Minibinder designs against an RNA methyltransferase from Glomeromycetes

Target, an RNA methyltransferase from Glomeromycetes (possibly one domain of it): MQEQHLKKRKQNQDFKNIKKIKEEEIEQKFPLRASNLLGRIYSVSVALPGSIIENAQSAELKTYLAGQLARAFSIYKVDEIVIFNESGIPHNNKLENNNNINKKKNNNNGGIIKRKGGNNISSDSNVFLARILQYLETPQYLRKELFPVHQDLKYAGLLNPLDCPHHVRQDEKSRFREGVVTGKQLKNGEKGSLVDAGLTKNVIIEQSLKVGIRLTLDMGNYEIDGRYIKAEVVSPKIPKQNGLYWGYQIRIADSLSKVFTESPYPDGYDVTIGTSERGNIVDDAIDELPEFRHLLIVFGGLGGLEAAIDTDQDLKCNGEEADALFDLWINTCPNQGSRTIRTEEAVLITMATLRTAIDKKGCRE
Starting binder, a minibinder of 79 residues: MSDDELYVGILQLVGFFMEYGIYKYIDKIEEKMKSEKNSELLEIYKKLVEIYGKEELKKLLKKELRNNIFRDIYDEEYD

Computed backbone of the complex, before any changes:
């Protein structure tokens, strides 16, 4: 009795001391004082055509190109990647033909609906690029559960990891983790769901959610309740508001015009940048970047945005009028020595060149 | 509703789409919930419509569907 009481007091005191030390160590190791829990409320979106992978001659090289893009987007904290069909022909017909609703009903198995063992290769360059980018954005411990074997991913396992903050290791403690709802049974009529968050113990959440849903967790202090770790489902906005980059979202737009019209943001993109070798020299134009809440930067393929505009049937201008579609029309690498800059190169160059301006002009409130 | 409560509500709707494979027909979600007699989910849907408006909710649902089932929505079918 007396020994158990003293042991409980010591454990409580040790817990408080460990928590305080941990918080101080985190702040010292990761000096987020400039962003000091004042996370980013603005967003940066990048749009590019999936056709750029067609210039690579093999599946290995196409996969490597996608990996280069994923690294660039992660390094510069891109929030949304829009892959557009630069042919101007609506992809909806192709998507509807390739995406049988009855087939999904017949193959419902916790969010992984497609059959395994098939060697189906995506014929659409936009889908190929999007799949690899999504695979790389997904924390490693979720990939086997979320991505069935697919020919498009044959070489993706060899790519450099993104190593983003949401790619939390099993032995690393982070307040936030990504998870996937499992089909494991709860004991004795307990309510909620069991979530695989890449730990030796499953996480329990209060809500009952469909198996296979990916979600974001606030792990708190990793409180163990019996066999499970208790956690709360939180919006992915919460880690971002705490100063963490939490990965990118991907969408496919059937045309360049649908990059704008299908924006997930209620008021669309309030600042848009088109990139072109014919644009205003970035050295002068960068000072013109206004404050923004939702920035969109658009890249063309080998033929540039002008070619994509010429082929888009919903746009009411031609490629010679391309600058009229954007708030800024920028040449981000003037006087360069090659005949062309490939889109994957232009992304890295542009994000590096615009980095400081984006940091300064992104809305804080 | 908090951002977390809204997020959970959206995930519940995404789960419904995954179960019935109707993600392409987002405009028919209300009809499908009524035909399945899922009054609890229908209440969640109606609350989200009140908060966001129908069109903005569709945009948010499309975003989360892409994040949760993107890997399935674009795969080629067998003949």
């Amino acid at each position: 009795m007396q020994e158990q009481h003293l042991k409980k007091r010591k454990q409580n005191q040790d817990f408080k001391n460990i928590k305080k030390i941990k918080e101080e160590e985190i702040e010292q190791k990761f000096p987020l004082r400039a962003s000091n829990l004042l996370g980013r409320i603005y967003s940066v979106s990048v749009a590019l055509p999936g056709s750029i992978i067609e210039n690579a001659q093999s599946a290995e090289l196409k996969t490597y190109l996608a990996g280069q893009l994923a690294r660039a987007f992660s390094i510069y904290k891109v929030d949304e990647i829009v892959i557009f069909n630069e042919s101007g022909i609506p992809h909806n017909n192709k998507l509807e033909n390739n995406n049988n609703i009855n087939k999904k009903k017949n193959n419902n198995n916790g969010g992984i609906i497609k059959r395994k063992g098939g060697n189906n290769i995506s014929s659409d360059s936009n889908v190929f690029l999007a799949r690899i980018l999504q695979y790389l954005e997904t924390p490693q411990y979720l990939r086997k559960e979320l991505f069935p074997v697919h020919q498009d991913l044959k070489y993706a396992g060899l790519l450099n990891p993104l190593d983003c903050p949401h790619h939390v290791r099993q032995d690393e403690k982070s307040r936030f983790r990504e998870g996937v709802v499992t089909g494991k049974q709860l004991k004795n009529g307990e309510k909620g769901s069991l979530v695989d968050a890449g730990l030796t113990k499953n996480v329990i959440i209060e809500q009952s959610l469909k198996v296979g849903i990916r979600l974001t967790l606030d792990m708190g202090n990793y409180e163990i309740d019996g066999r499970y770790i208790k956690a709360e489902v939180v919006s992915p906005k919460i880690p971002k508001q705490n100063g963490l980059y939490w990965g990118y979202q991907i969408r496919i737009a059937d045309s360049l015009s649908k990059v704008f019209t299908e924006s997930p943001y209620p008021d669309g993109y309030d600042v848009t940048i088109g990139t072109s070798e014919r644009g205003n020299i970035v050295d002068d134009a960068i000072d013109e970047l206004p404050e923004f809440r939702h920035l969109l930067i658009v890249f063309g393929g080998l033929g540039g945005l002008e070619a994509a505009i010429d082929t888009d049937q919903d746009l009411k201008c031609n490629g010679e009028e391309a600058d009229a579609l954007f708030d800024l029309w920028i040449n981000t690498c003037p006087n360069q020595g090659s005949r062309t800059i490939r889109t994957e190169e232009a992304v890295l160059i542009t994000m590096a060149t615009l980095r400081t301006a984006i940091d300064k002009k992104g809305c804080r409130e | 509703m908090s951002d977390d409560e809204l997020y959970v509500g959206i995930l519940q709707l995404v789960g419904f789409f995954m179960e019935y494979g109707i993600y392409k027909y987002i405009d028919k979600i209300e009809e499908k919930m009524k035909s399945e007699k899922n009054s609890e989910l229908l209440e969640i849907y109606k609350k989200l419509v009140e908060i966001y408006g129908k069109e903005e909710l569709k945009k948010l649902l499309k975003k989360e569907l892409r994040n949760n089932i993107f890997r399935d929505i674009y795969d080629e079918e067998y003949d």

Everything here, structures and outcomes alike, is computed by a model that scores interfaces, not measured, so whether any design really binds is unknown. In the modelled starting complex, helix 1 of the binder lies along two target stretches, Gln207 to Thr216 and Val233 to Gln241. Binder Tyr7 is the centre of that contact: it packs against target Leu215, Val233, Val234, Ser235 and Pro236, and its side chain hydrogen-bonds to the backbone of Thr216. Binder Leu11 sits on Leu209, Ile213 and Leu215. Helices 4 and 5 cover a second area, made of target helix residues Val127 to Gln134, strand residues Gln249 to Ile252 and the proline-rich loop from Glu262 to Pro266. There, binder Phe70 and Tyr74 supply aromatic packing, and Asp75 pairs with target Arg131. Each design below is compared with the baseline, the best design so far.

1. Against the target, the variant with aspartate 3 to tryptophan and glutamate 56 to tyrosine is predicted to perform on par with the baseline, which stays as it was. Asp3, on helix 1, only grazes the target; Trp3 packs on target Ile26, Leu32 and Lys237. Tyr56, on helix 4, keeps Pro266 and adds Ile21 and Ile26. But the pose shifts: Asp4 trades its hydrogen bond to the Ser235 backbone for a salt bridge with Arg33, Tyr7 loses Val233 and Leu11 loses Leu215. The new greasy contacts probably just offset those losses.

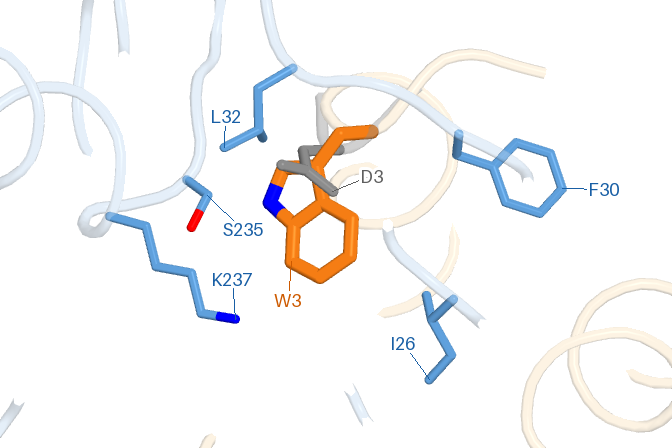
Aspartate 3 to tryptophan, with the old side chain gray, the new one orange and target residues including Ile26, Leu32 and Lys237 blue. Throughout, dashed lines are the polar contacts of just the one model drawn; only those that persist from model to model count as bonds in the text.

2. The variant with tyrosine 23 to phenylalanine and glutamate 77 to aspartate is predicted to engage the target less strongly than the baseline does, and neither replacement is kept. Both positions are in loops, and neither has a steady target contact in the baseline. Phe23 gains none, and Asp77 merely brushes target Asn92. The pose moves, but the contacts do not explain the loss.

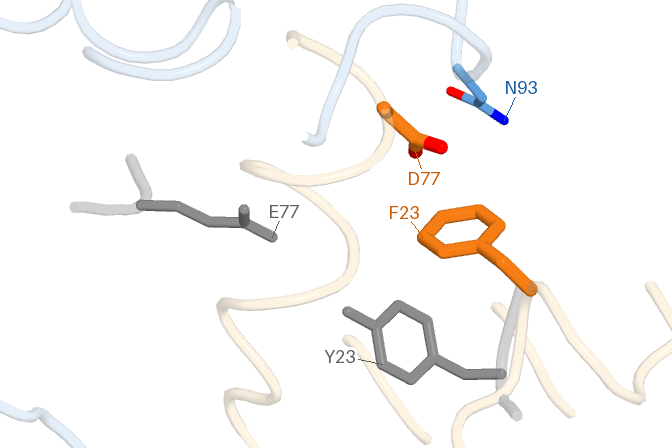
Glutamate 77 to aspartate and tyrosine 23 to phenylalanine, near target Asn93.

3. Assuming the binder acquires glutamine 12 to serine and isoleucine 73 to methionine, the complex is predicted to be less stable, so the baseline stands. Residue 12, on helix 1, touches target Leu209 only lightly before and after. Residue 73, on helix 5, has no steady contact either way. The one clear change is elsewhere, where binder Arg66 no longer packs on target Arg251. That is thin evidence, and the cause stays open.

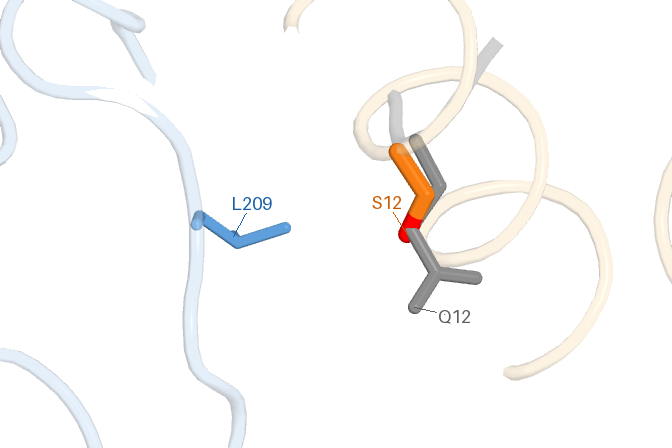
Glutamine 12 to serine, beside target Leu209.

4. The predicted binding call for leucine 11 to proline with tyrosine 78 to isoleucine is a large loss, and the baseline is unchanged. Leu11 is in the middle of helix 1, packed on target Leu209, Ile213 and Leu215, whereas Tyr78 has no steady contact. With both replacements, the model settles on no dependable placement of the binder. Proline is a poor fit inside a helix, so disruption of helix 1 is the likelier cause, though the two replacements are not separated.

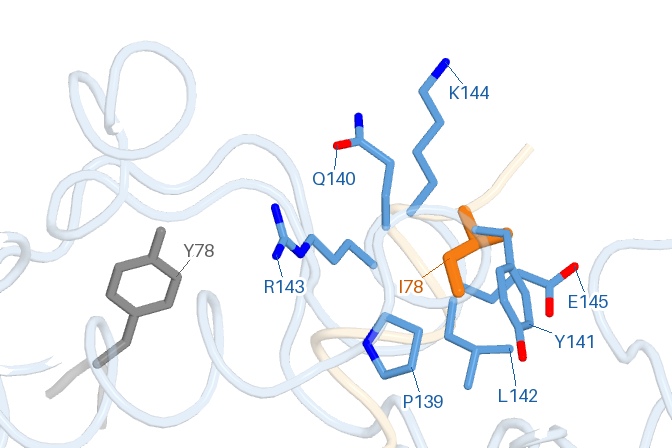
Tyrosine 78 to isoleucine, with the target stretch from Pro139 to Glu145.

5. Against the target, the variant with lysine 59 to arginine and isoleucine 73 to lysine is predicted to perform worse than the baseline, and it is set aside. Arg59, on helix 4, packs on target Pro264 and Pro266, where Lys59 makes only light contact. Lys73 still reaches nothing. In the shifted pose Phe70 gains Val127, but Tyr7 loses Val233, Leu11 loses Leu215 and the Asn68 side chain loses its hydrogen bond to the Arg214 backbone. Those losses on the strands may outweigh the better proline contact.

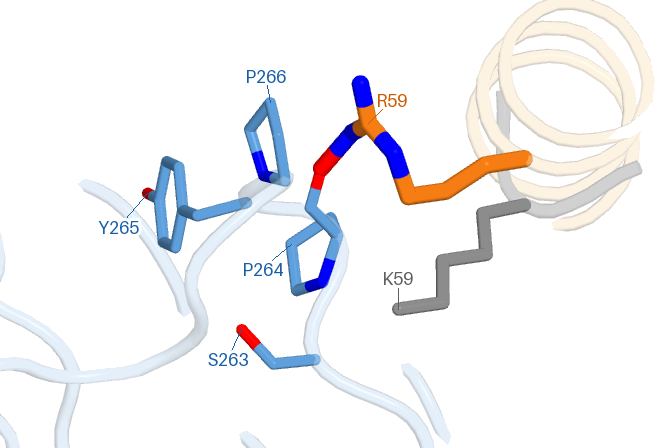
Lysine 59 to arginine, facing target residues Ser263 to Pro266.

6. The variant with lysine 59 to valine and lysine 63 to asparagine is predicted to engage the target more strongly than the baseline does, and it becomes the new baseline. Both residues are on helix 4. Val59 packs on target Pro264, while Asn63 gives up the packing of Lys63 on Gln249 and only skims Arg251 and Pro264. A small nonpolar side chain plausibly suits the proline loop better than a charged one, but the pair is tested only together.

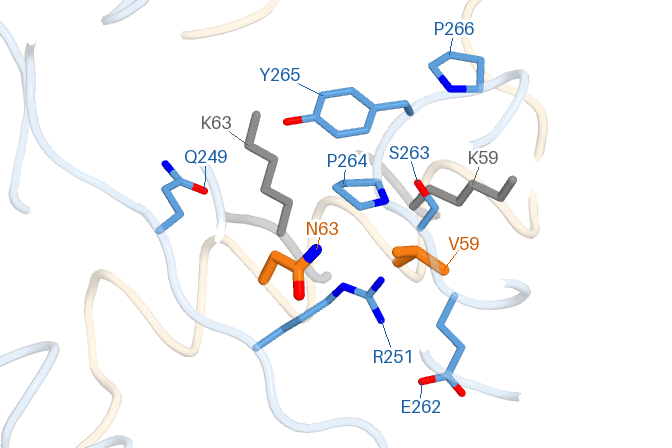
Lysine 59 to valine and lysine 63 to asparagine, among target residues including Gln249, Arg251 and Pro264.

7. Assuming the binder acquires glutamine 12 to lysine, asparagine 68 to phenylalanine and tyrosine 74 to phenylalanine, the complex is predicted to be about as stable as before, and the baseline stays. Lys12 now packs on target Leu209. Phe68 keeps Arg214 but loses Ile213 and the side-chain hydrogen bond to the Arg214 backbone. Phe74, on helix 5, drops Val127 and Ile252 and only grazes Arg131. Gains and losses seem to cancel.

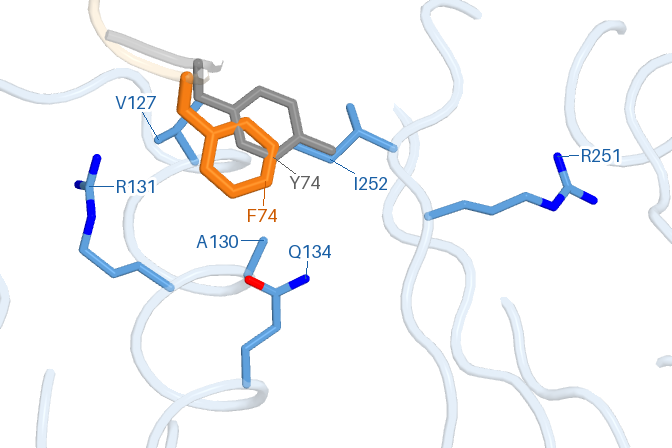
Tyrosine 74 to phenylalanine, with target Val127, Arg131 and Ile252 among the residues drawn.

8. The predicted binding call for glutamate 77 to serine with tyrosine 78 to phenylalanine is no real change, and the baseline stays. Glu77 only brushes target Asn92, and Ser77 loses even that. Residue 78 has no steady contact in either form. This stretch of the tail appears to contribute little directly.

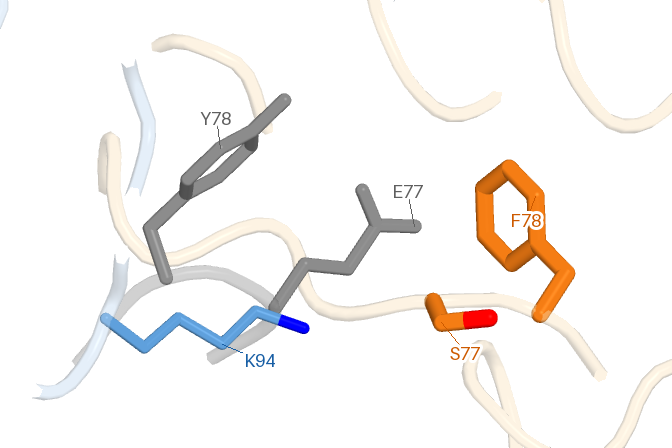
Glutamate 77 to serine and tyrosine 78 to phenylalanine, near target Lys94.

9. Against the target, the variant with tyrosine 7 to lysine and tyrosine 78 to leucine is predicted to perform worse than the baseline, and it is not carried forward. Lys7 keeps target Ser235 and Pro236 but loses Leu215, Val233, Val234 and the hydrogen bond to the Thr216 backbone. Leu11 also loses Leu215. A new salt bridge from Asp3 to Lys237 does not make up for this. Residue 78 touches nothing steadily, so the likelier reason is that a flexible charged chain replaces an aromatic ring on a largely nonpolar patch.

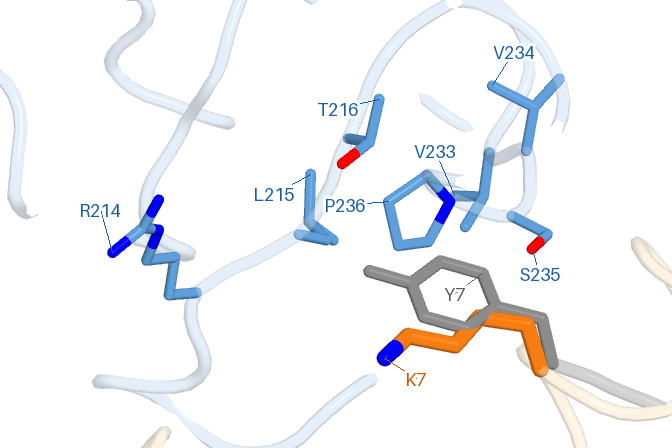
Tyrosine 7 to lysine, over target residues including Leu215, Thr216, Val233 and Pro236.

10. The variant with aspartate 4 to asparagine and arginine 66 to serine is predicted to engage the target more strongly than the baseline does, and both replacements are kept. Asn4, on helix 1, holds the same contacts as Asp4: packing on target Val234 and a side-chain hydrogen bond to the Ser235 backbone. Ser66, on helix 4, keeps the hydrogen bond from its own backbone to Gln134 but loses the side-chain bond to the Ile252 backbone. The contacts alone do not account for the gain.

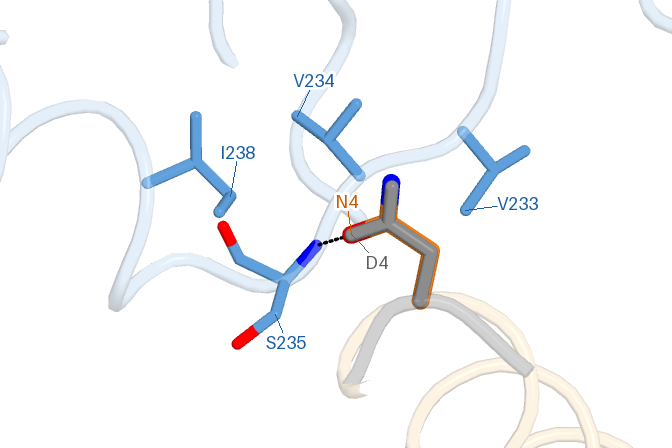
Aspartate 4 to asparagine, beside target Val233, Val234, Ser235 and Ile238.

11. Assuming the binder acquires glutamate 19 to tyrosine and glutamate 76 to alanine, the complex is predicted to be less stable, so the baseline stands. Tyr19, late in helix 1, packs on target Lys210, which Glu19 only grazes. Ala76 loses the packing of Glu76 on Lys114. Both replacements remove a negative charge near a target lysine, which may be the cost.

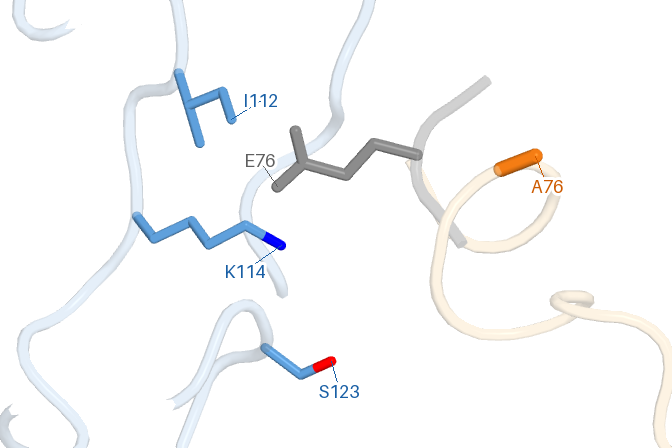
Glutamate 76 to alanine, near target Ile112, Lys114 and Ser123.

12. The predicted binding call for aspartate 3 to asparagine, asparagine 4 to leucine and valine 14 to alanine is a loss, and none is kept. Leu4 only grazes target Val233 and Val234 and cannot replace the side-chain hydrogen bond to the Ser235 backbone. Asn3 and Ala14 lose light contacts. Nearby, Tyr7 loses Leu215 and its bond to Thr216, and Val8 loses Val233. Losing a polar group at position 4 is a plausible contributor, not a proven one.

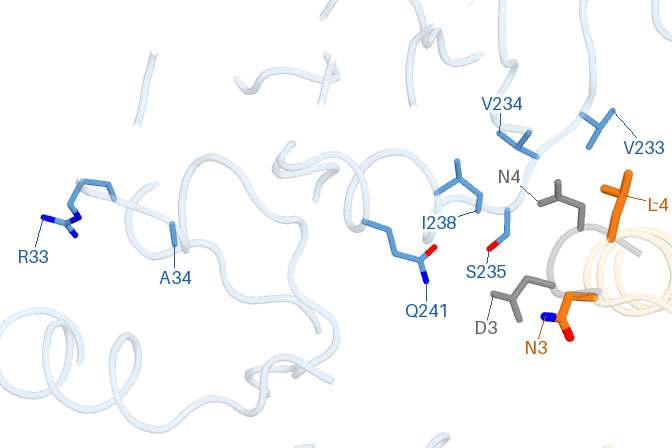
Asparagine 4 to leucine and aspartate 3 to asparagine, with target Val234, Ser235 and Gln241 among the residues drawn.

13. Against the target, the variant with serine 2 to threonine and leucine 6 to lysine is predicted to perform on par with the baseline, which stays. Neither position has a steady target contact before or after. Residue 6 seems to tolerate either a nonpolar or a charged side chain, as expected where nothing is touched.

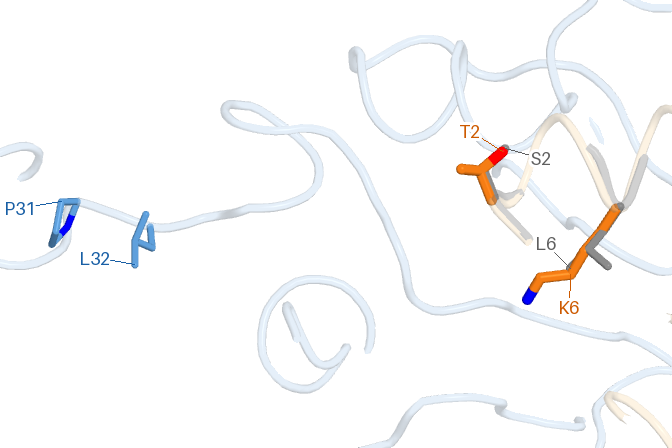
Serine 2 to threonine and leucine 6 to lysine, near target Pro31 and Leu32.

14. The variant with leucine 11 to lysine, leucine 60 to isoleucine and asparagine 67 to arginine is predicted to engage the target more strongly than the baseline does, and all three are carried forward. Lys11 keeps target Leu209, Ile213 and Leu215 and adds a side-chain hydrogen bond to the Arg214 backbone. Ile60 still packs on Pro264. Arg67 gives up Gln249 and Ile250 for a salt bridge with Glu137 and a bond to the Tyr248 backbone, despite sitting near the like-charged Arg214. Asp3 also pairs with Lys237. The added polar and charged contacts probably help, but no single replacement can be credited.

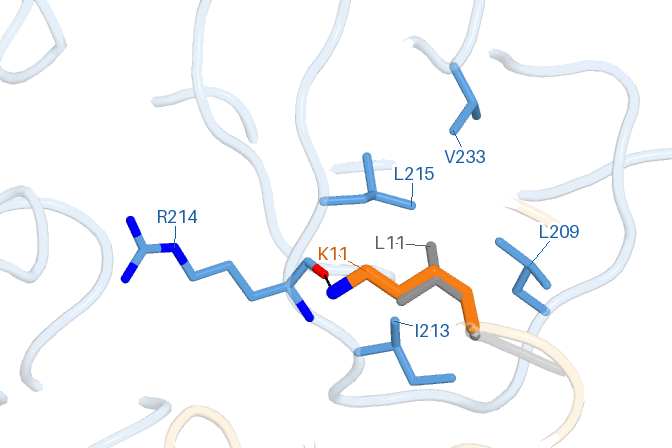
Leucine 11 to lysine, over target Leu209, Ile213, Arg214, Leu215 and Val233.

15. Assuming the binder acquires glutamate 19 to proline, tyrosine 25 to phenylalanine and arginine 71 to lysine, the complex is predicted to be less stable, and the baseline stays. Pro19 loses the salt bridge of Glu19 with target Lys210. Residue 25 touches nothing steadily. Lys71 packs on Pro148, where Arg71 only grazes Arg131, Val149 and His150. Lys11 also loses Leu209, and Asp75 its bond to His150. Loss of the charge pair at 19 is one likely factor among several.

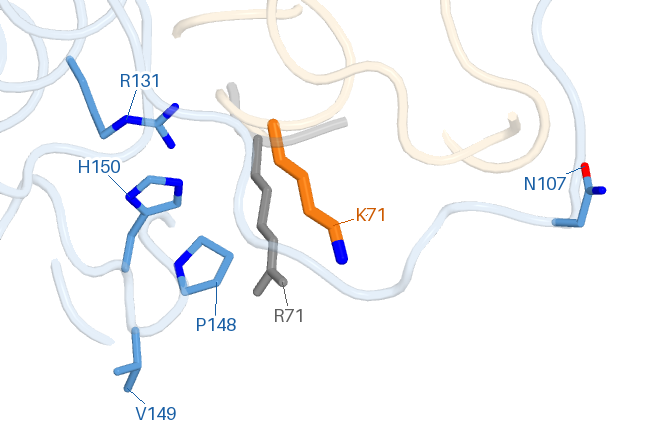
Arginine 71 to lysine, with target Arg131, Pro148, Val149 and His150 among the residues drawn.

The best design overall is the fourteenth, predicted to be far better than the start. It carries asparagine 4, lysine 11, valine 59, isoleucine 60, asparagine 63, serine 66 and arginine 67.

Best binder: MSDNELYVGIKQLVGFFMEYGIYKYIDKIEEKMKSEKNSELLEIYKKLVEIYGKEELKVILKNELSRNIFRDIYDEEYD

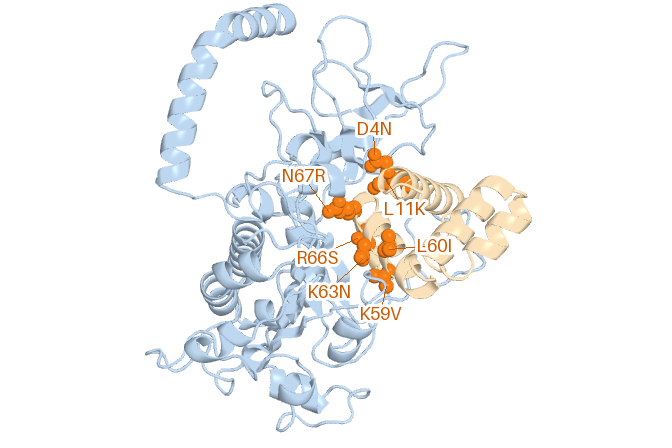
The whole complex, target pale blue and binder pale orange, with side chains that differ from the start as orange spheres.

What this target wants, as far as the predictions favor anything, is a helix 1 that matches its mixed surface. Position 7 favors an aromatic side chain that can also hydrogen-bond, to cover Leu215 through Pro236 and reach Thr216. Position 4 favors a small polar side chain that bonds to the Ser235 backbone; leucine there comes with a loss. Position 11 accepts leucine or lysine, both long enough to cover Leu209 to Leu215, but proline should be avoided. Negative charge suits positions 3 and 19, facing Lys237 and Lys210, although tryptophan at 3 breaks even in company.

On helix 4, compact nonpolar side chains at 59 and 60 suit Pro264, and arginine at 67 can pair with Glu137. On helix 5, Phe70 packs around Val127, while Tyr74 may be less critical, since phenylalanine there breaks even alongside other changes. Asp75 is worth keeping for Arg131. Changes in the tail at 77 and 78 offer little contact to build on. Most of these replacements are tested in combination, so testing them singly is the sensible next step.